The target is a bacterial DUF4186 domain-containing protein.

Target sequence: MMPFQPDVLWRRLQTSPFRARFRLNAKDQTYLDGKGLPLILSHARDFIDRRLAAAHPKNDGKQTPMRGHPVFVAQHATATCCRSCLEKWHGIPQGVALNEQQKEYIVQAIALWLVRRGGAREMSGANIFDPDRGL

Starting minibinder sequence: ELDDLSPEEKERLFQAISDRYWSQVELIEELAKTGIIPDPAEAERLLDAADAFMDDVHAWFHQ

Predicted starting complex, target first:
């Protein structure tokens, strides 16, 4: 598994015309704004557990819907949407169930995108992805 | 056959298909915005169809 390096990951994702073009639609943006980032990330943990975590999840390459929740959009934008993408983009091997560190990595990638593209902010008032925090 | 392509050829083909996907999404959104597609549910159905195709392409290419 690659270490979580948010600026490196972000730059890699911007080189993909497919990944770089994802945006939240108005419905998903309203949902994110209304629920807040901590609750949305709790949904992300549940989706990861249910759809991705098994060593051999069903629906290979189609574990994550293309739209319908801010987390789903973020997963496609960050290549955390299926086990093949997790291996190619993040070095998380297929064929082995996800461990807790790998699940946390995936949550961090989703959070990165929601903060940078979705405008979400941390509940504590500190942006964990902003090295100049407080600005 | 897709399996006959090199990894680099697969990547280029996937990028070409993804460019067309985003053009379709932008077109559907513009038709809805201008009122040419007046029913938001119809625009949503067209977007769902484009997404279903791109979901299959993504699975075939593992990108």
């Amino acid at each position: 598994m690659m270490p979580f390096q948010p600026d490196v990951l972000w730059r890699r994702l911007q080189t993909s015309p497919f990944r770089a073009r994802f945006r939240l639609n108005a419905k998903d943006q309203t949902y994110l704004d209304g629920k807040g980032l901590p609750l949305i990330l709790s949904h992300a943990r549940d989706f990861i557990d249910r759809r991705l975590a098994a060593a051999h999840p069903k629906n290979d390459g189609k574990q994550t819907p293309m739209r319908g929740h801010p987390v789903f959009v973020a997963q496609h934008a960050t290549a955390t949407c299926c086990r093949s993408c997790l291996e190619k983009w993040h070095g998380i091997p297929q064929g082995v169930a996800l461990n807790e560190q790998q699940k946390e990595y995936i949550v961090q990638a989703i959070a990165l995108w929601l903060v940078r593209r979705g405008g979400a902010r941390e509940m504590s008032g500190a942006n964990i992805f902003d090295p100049d925090r407080g600005l | 056959e897709l399996d006959d392509l090199s990894p680099e050829e697969k990547e280029r083909l996937f990028q070409a298909i993804s460019d067309r996907y985003w053009s379709q999404v932008e077109l559907i959104e513009e038709l809805a915005k201008t009122g040419i597609i007046p029913d938001p549910a119809e625009a949503e159905r067209l977007l769902d169809a484009a997404d279903a195709f791109m979901d299959d392409v993504h699975a075939w290419f593992h990108q």

Every structure described here, and every gain, loss or lack of change in binding, is a computational estimate rather than a measurement.

Problem. The starting design is the first baseline. Its Glu26, in helix 1, forms a salt bridge with target Arg21. Is Glu26→Trp predicted to be affinity-enhancing, affinity-reducing or affinity-neutral?

Solution. Affinity-neutral, by prediction, so the baseline stays. Trp26 makes no lasting contact with the target, which suggests that this salt bridge is dispensable in the starting design.

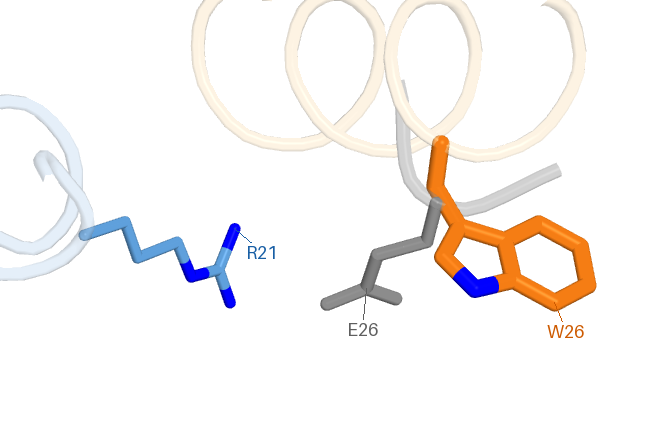
Glu26→Trp is shown near target Arg21, with the old side chain in gray, the new one in orange and the target in blue. Only one of the repeated predictions is pictured each time, with dashes for its possible hydrogen bonds; a bond that most other predictions lack is treated as absent in the text.

Problem. Binder Asp56, in helix 2, forms a salt bridge with target Lys62. Does Asp56→Glu impair binding?

Solution. No; predicted binding is left intact. Glu56 makes the same bridge, probably because the flexible lysine can accommodate an acid one methylene longer. The baseline keeps Asp56.

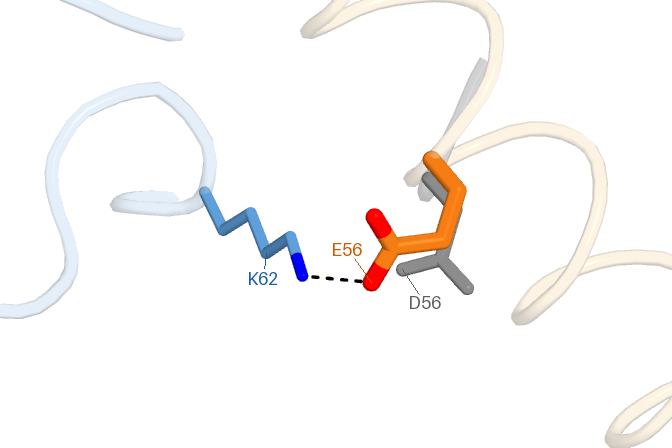
Asp56→Glu is shown with target Lys62.

Problem. Next door in helix 2, binder Asp55 rests against target Lys62 and Met66. Does Asp55→Asn reduce affinity?

Solution. No, computed affinity seems steady, and the substitution is not kept. Asn55 stays against Met66 but leaves Lys62. As the amide is about the size of the acid, a negative charge appears unnecessary here.

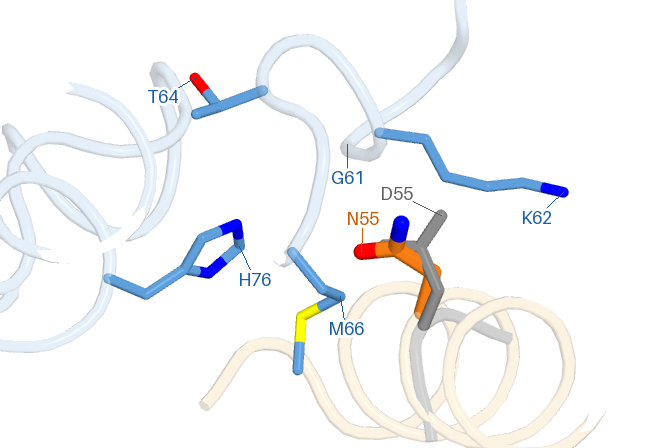
Asp55→Asn is shown among target Gly61, Lys62, Thr64, Met66 and His76.

Problem. Binder Ser18, in helix 1, lies against target Phe18, while binder Asp56 pairs with target Lys62. Does the Ser18→Asn/Asp56→Pro variant bind less or more avidly than the baseline?

Solution. Far less avidly, according to the prediction, and it is discarded. No reliable bound arrangement emerges. Proline lacks the backbone NH that a helix relies on and may distort helix 2, while asparagine may crowd Phe18. This round cannot separate the two effects.

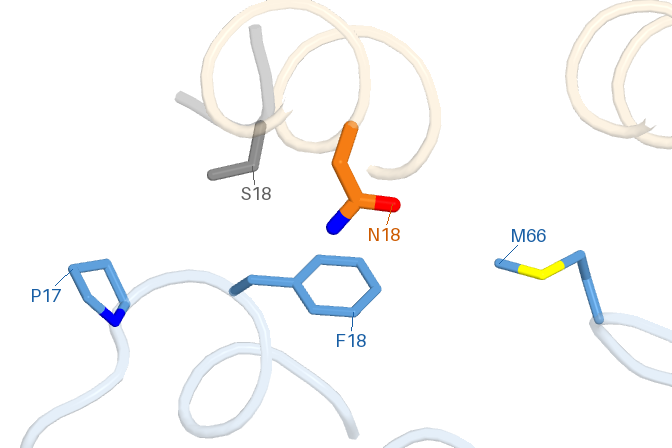
Ser18→Asn is shown with target Pro17, Phe18 and Met66.

Problem. Binder Met54, in helix 2, touches target Phe18 and Met66. How should Met54→Ile be ranked against the baseline?

Solution. Above it in predicted binding, so Ile54 enters the baseline. It keeps the contact with Phe18 and gives up Met66, and binder His58 now settles against Phe18 too. The shorter, branched side chain may let its neighbours fit more closely around that ring.

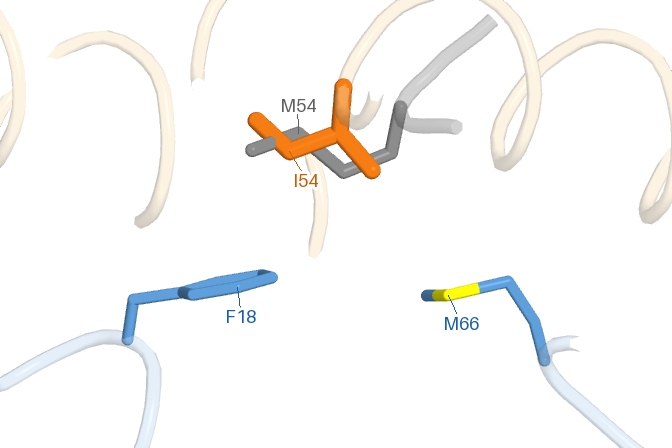
Met54→Ile is shown with target Phe18 and Met66.

Problem. Binder Trp22, in helix 1, sits against target Phe18, Arg21 and Phe22. Would you categorise Trp22→Phe as affinity-enhancing, affinity-reducing or affinity-neutral?

Solution. Affinity-enhancing, with a large predicted gain, and it is carried forward. The new ring touches the same target residues. Elsewhere, binder Glu29 gains a hydrogen bond to target Asn25, and binder Tyr21 leaves target Phe18. A smaller, wholly nonpolar ring plausibly fits this aromatic patch better and lets the helix reseat.

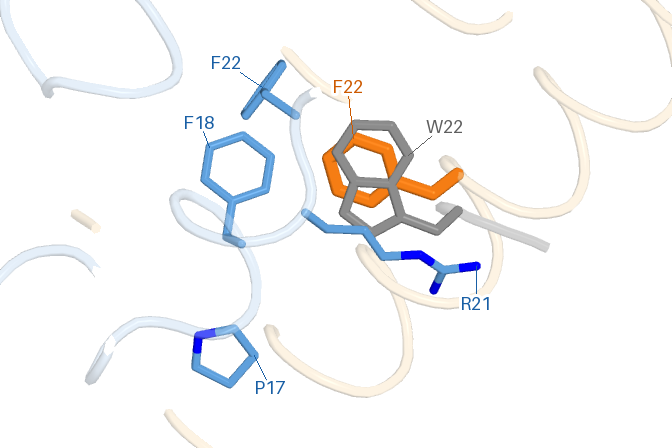
Trp22→Phe is shown with target Pro17, Phe18, Arg21 and Phe22.

Problem. Binder Ser23, in helix 1, only grazes target Arg21. Does Ser23→Arg impair binding?

Solution. No; modelled binding is about the same, and the baseline keeps Ser23. Arg23 also makes only glancing contact with Arg21. Its long side chain can probably turn toward solvent, keeping the like charges apart.

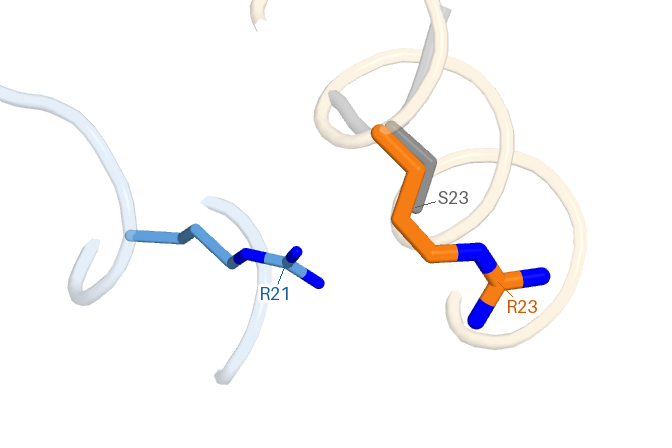
Ser23→Arg is shown with target Arg21.

Problem. Binder His58, in helix 2, leans on target Phe18 and hydrogen-bonds to target Arg19. Does His58→Phe reduce affinity?

Solution. Yes, predicted affinity falls sharply, so His58 stays. Phe58 touches both target residues but has no ring nitrogen with which to make the hydrogen bond. This position seems to need the polarity of histidine as well as its flat shape.

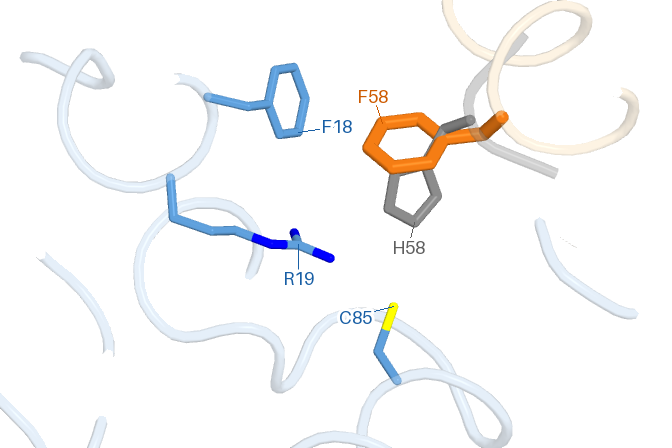
His58→Phe is shown with target Phe18, Arg19 and Cys85.

Problem. In the baseline, binder Ser23 brushes target Arg21, and binder Asp55 rests on target Met66. Would you expect Ser23→Asp/Asp55→Thr to bind less or more avidly?

Solution. More avidly, as computed, and both substitutions join the baseline. Asp23 forms a salt bridge with Arg21, and Thr55 lies against target Lys62 instead of Met66. The new charge pair is an appealing explanation, since neither serine nor arginine can supply it, but neither substitution is tested alone.

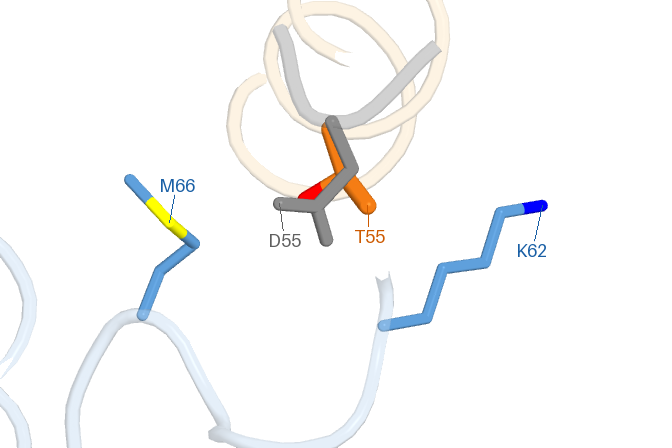
Asp55→Thr is shown with target Lys62 and Met66.

Problem. Binder Phe14, in helix 1, meets the ring of target Phe18. Where should Phe14→Ile rank relative to the baseline?

Solution. Far below it in predicted binding, so Phe14 remains. Ile14 has no persistent contact with the target, and binder His58 loses its hydrogen bond to target Arg19. Isoleucine is hydrophobic but apparently too short to reach Phe18, and the gap may unsettle nearby contacts.

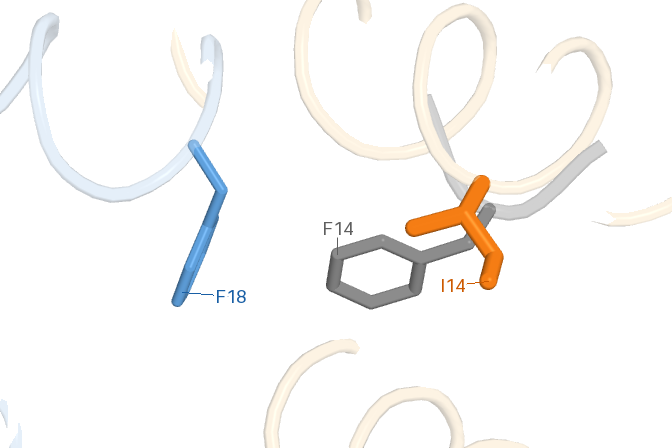
Phe14→Ile is shown with target Phe18.

Problem. Binder Tyr21, in helix 1, now lies on target Met66 and hydrogen-bonds to target Arg67. Binder His62, in the C-terminal loop, has a backbone hydrogen bond to target Lys88. Is Tyr21→Ile/His62→Trp affinity-enhancing, affinity-reducing or affinity-neutral?

Solution. Strongly affinity-reducing in the prediction, and the pair is dropped. Ile21 loses steady touch with the target, Trp62 only skims Lys88, and the bond from binder His58 to target Arg19 disappears. Binder Glu44 and Asp48 gain salt bridges to Arg67, and binder Gln63 a hydrogen bond to target Ser84, but these do not compensate. The binder may have shifted into a poorer fit, through either substitution or both.

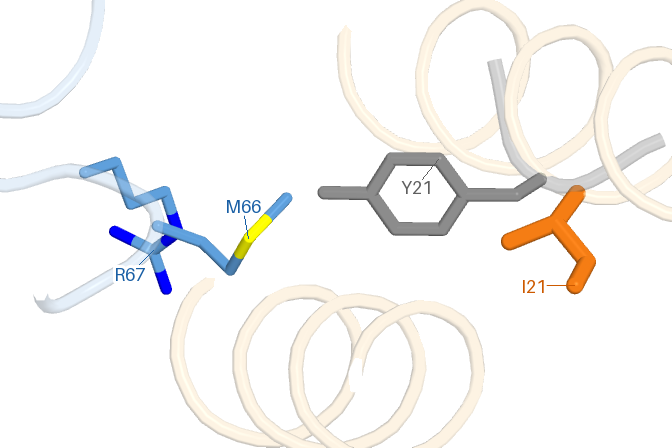
Tyr21→Ile is shown with target Met66 and Arg67.

Problem. Binder Ser18 sits against target Phe18, one helical turn from binder Phe14. Does Ser18→Met impair binding?

Solution. Yes, predicted binding is severely impaired, and Ser18 is retained. Met18 reaches target Phe18 and Phe22, and binder Glu44 and Asp48 pair with target Arg67. However, binder Tyr21 loses its hydrogen bond to Arg67, and binder His58 abandons target Phe18 and Arg19 to bond with the backbone of target Gly61. The longer side chain probably acts as a wedge, displacing contacts worth more than those it adds.

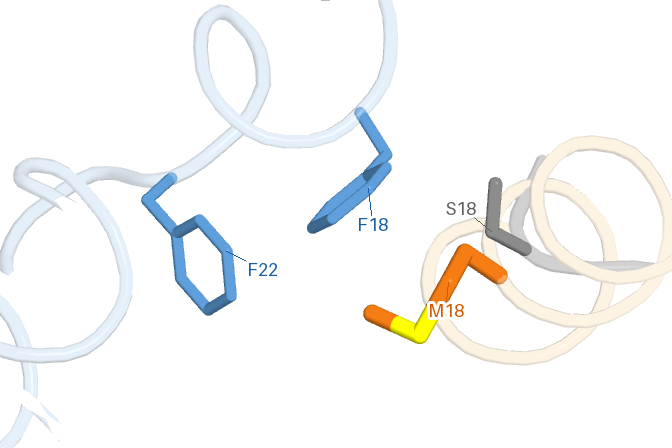
Ser18→Met is shown with target Phe18 and Phe22.

Problem. Binder Asp51, in helix 2, touches target Met66 and forms a salt bridge with target Arg67. Does Asp51→Leu reduce affinity?

Solution. Yes, computed affinity drops steeply, and the binder can no longer be placed on the target with confidence. Leucine is similar in shape but cannot pair with arginine, so this salt bridge is likely an anchor. Asp51 stays.

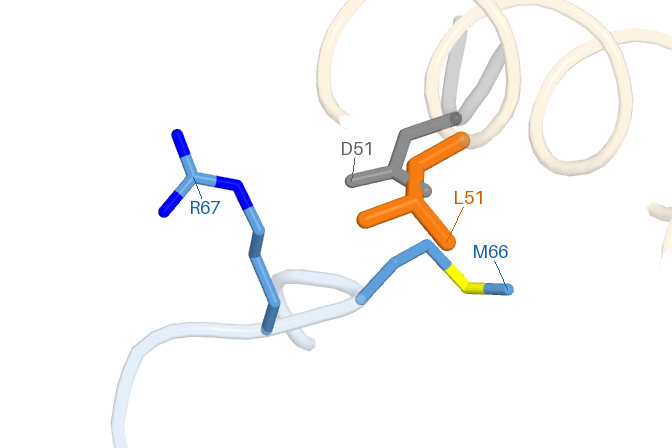
Asp51→Leu is shown with target Met66 and Arg67.

Problem. Return to binder Phe14 and its contact with target Phe18. Does the Phe14→Val variant bind less or more avidly than the baseline?

Solution. Much less avidly, by prediction, and it is set aside. Like isoleucine, valine fails to hold contact with the target, and binder His58 again loses its bond to target Arg19. The repetition suggests that packing at position 14 helps keep that bond aligned.

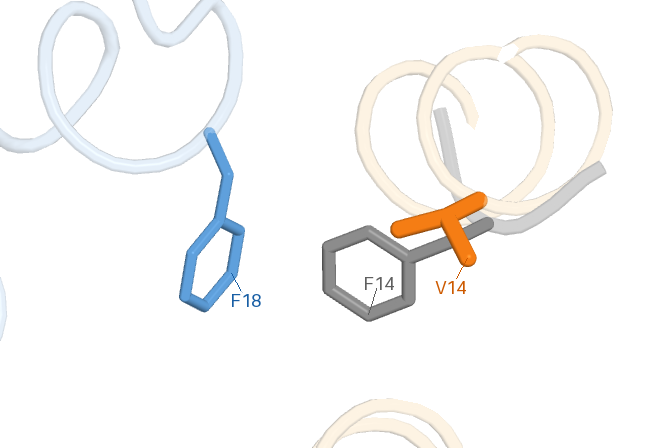
Phe14→Val is shown with target Phe18.

Problem. With binder Phe14 still resting on target Phe18, how should Phe14→Trp be ranked against the baseline?

Solution. Level with it in modelled binding. Trp14 preserves the contact that isoleucine and valine lose, so the position appears to need the reach or flat face of an aromatic ring. The extra bulk brings no evident gain, and the baseline keeps Phe14.

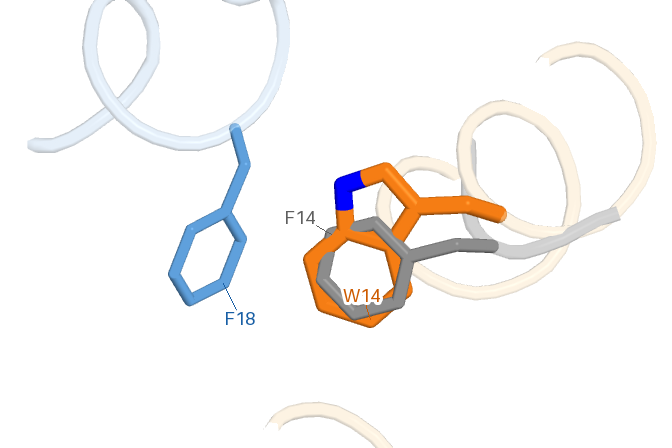
Phe14→Trp is shown with target Phe18.

Problem. Binder Phe22 nestles against target Phe18, Arg21 and Phe22, while binder Asp51 touches target Met66 and pairs with target Arg67. How would you categorise Phe22→Tyr/Asp51→Gly: affinity-enhancing, affinity-reducing or affinity-neutral?

Solution. Affinity-reducing, by a wide predicted margin, with no trustworthy model of the complex. Glycine removes the salt bridge and tends to loosen helices, while the tyrosine hydroxyl may be costly to bury. Losing Asp51 could suffice, given the leucine result, but the share of each substitution is unknown. Neither is kept.

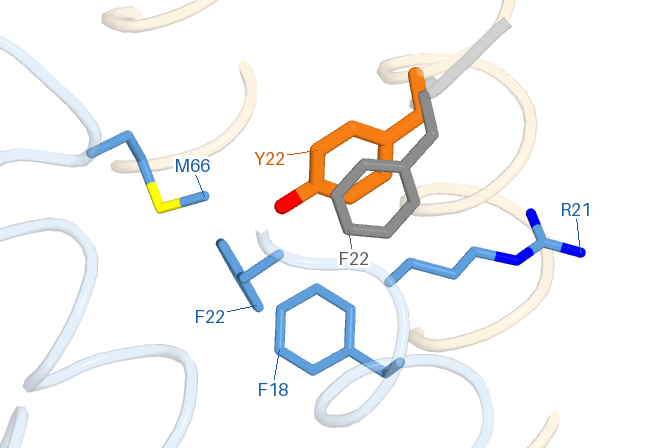
Phe22→Tyr is shown with target Phe18, Arg21, Phe22 and Met66.

Problem. Binder Glu1, in the N-terminal loop, has no stable contact with the target, and binder Gln15, in helix 1, touches target Pro17. Does Glu1→Ser/Gln15→Asn impair binding?

Solution. No, it improves predicted binding, and the variant becomes the baseline. Ser1 likewise has no stable partner, and Asn15 still touches Pro17. The contacts do not explain the gain or reveal which substitution supplies it.

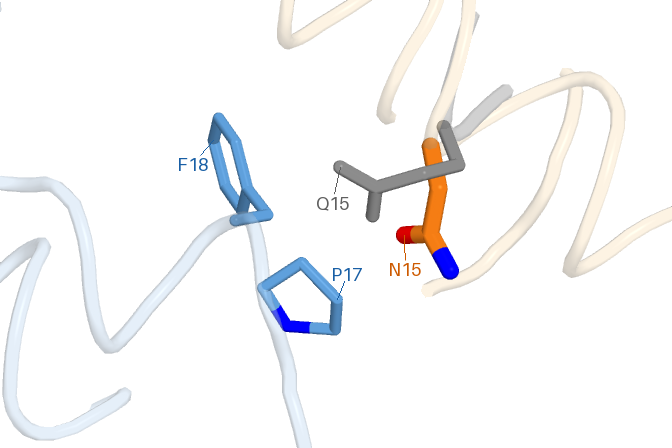
Gln15→Asn is shown with target Pro17 and Phe18.

Problem. In helix 1, binder Phe22 contacts target Phe18, Arg21 and Phe22, and binder Glu26 forms a salt bridge with the same arginine. Does Phe22→Tyr/Glu26→Asn reduce affinity?

Solution. Yes, expected affinity decreases greatly, no dependable binding mode is found, and the baseline stands. Suspicion falls on the added hydroxyl, since both Tyr22 variants fare badly and Glu26 is replaceable in the first round. That round uses a different baseline, however, and tyrosine is never tested alone.

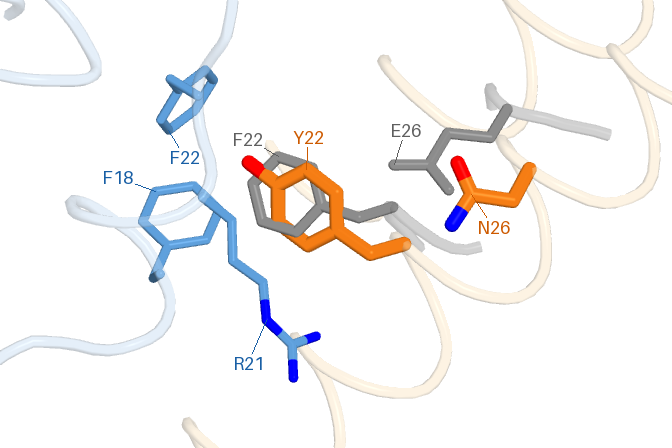
Phe22→Tyr/Glu26→Asn is shown with target Phe18, Arg21 and Phe22.

The best design overall carries Glu1→Ser/Gln15→Asn/Trp22→Phe/Ser23→Asp/Met54→Ile/Asp55→Thr. It is predicted to bind far better than the starting design, and its interface is modelled with confidence.

Final sequence: SLDDLSPEEKERLFNAISDRYFDQVELIEELAKTGIIPDPAEAERLLDAADAFITDVHAWFHQ

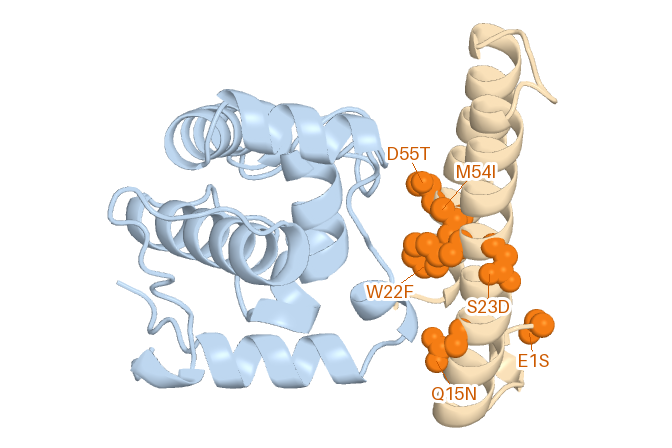
The whole final complex is shown with the target in pale blue, the binder in pale orange and the side chains that differ from the start as orange spheres.

For this target, the predictions favour a close fit around its Phe18. On the binder, that means an aromatic ring at position 14, a small residue such as serine at 18, phenylalanine at 22 and isoleucine in preference to methionine at 54. Histidine at 58 completes the cluster and hydrogen-bonds to target Arg19.

Around this core, the predictions favour polar partners for the target's arginines. Binder Asp51, paired with target Arg67, has the clearest support. Binder Tyr21 beside Arg67 and Asp23 beside target Arg21 also look useful, although they, like Thr55, Asn15 and Ser1, are supported only by paired substitutions. Binder positions 26, 55 and 56 are more forgiving, each tolerating the single substitution tried there.

The predictions argue against short aliphatic side chains at binder position 14, bulk at 18, loss of the acid at 51 and a ring that cannot hydrogen-bond at 58. With less certainty, they also argue against tyrosine at 22 and against proline or glycine within helix 2.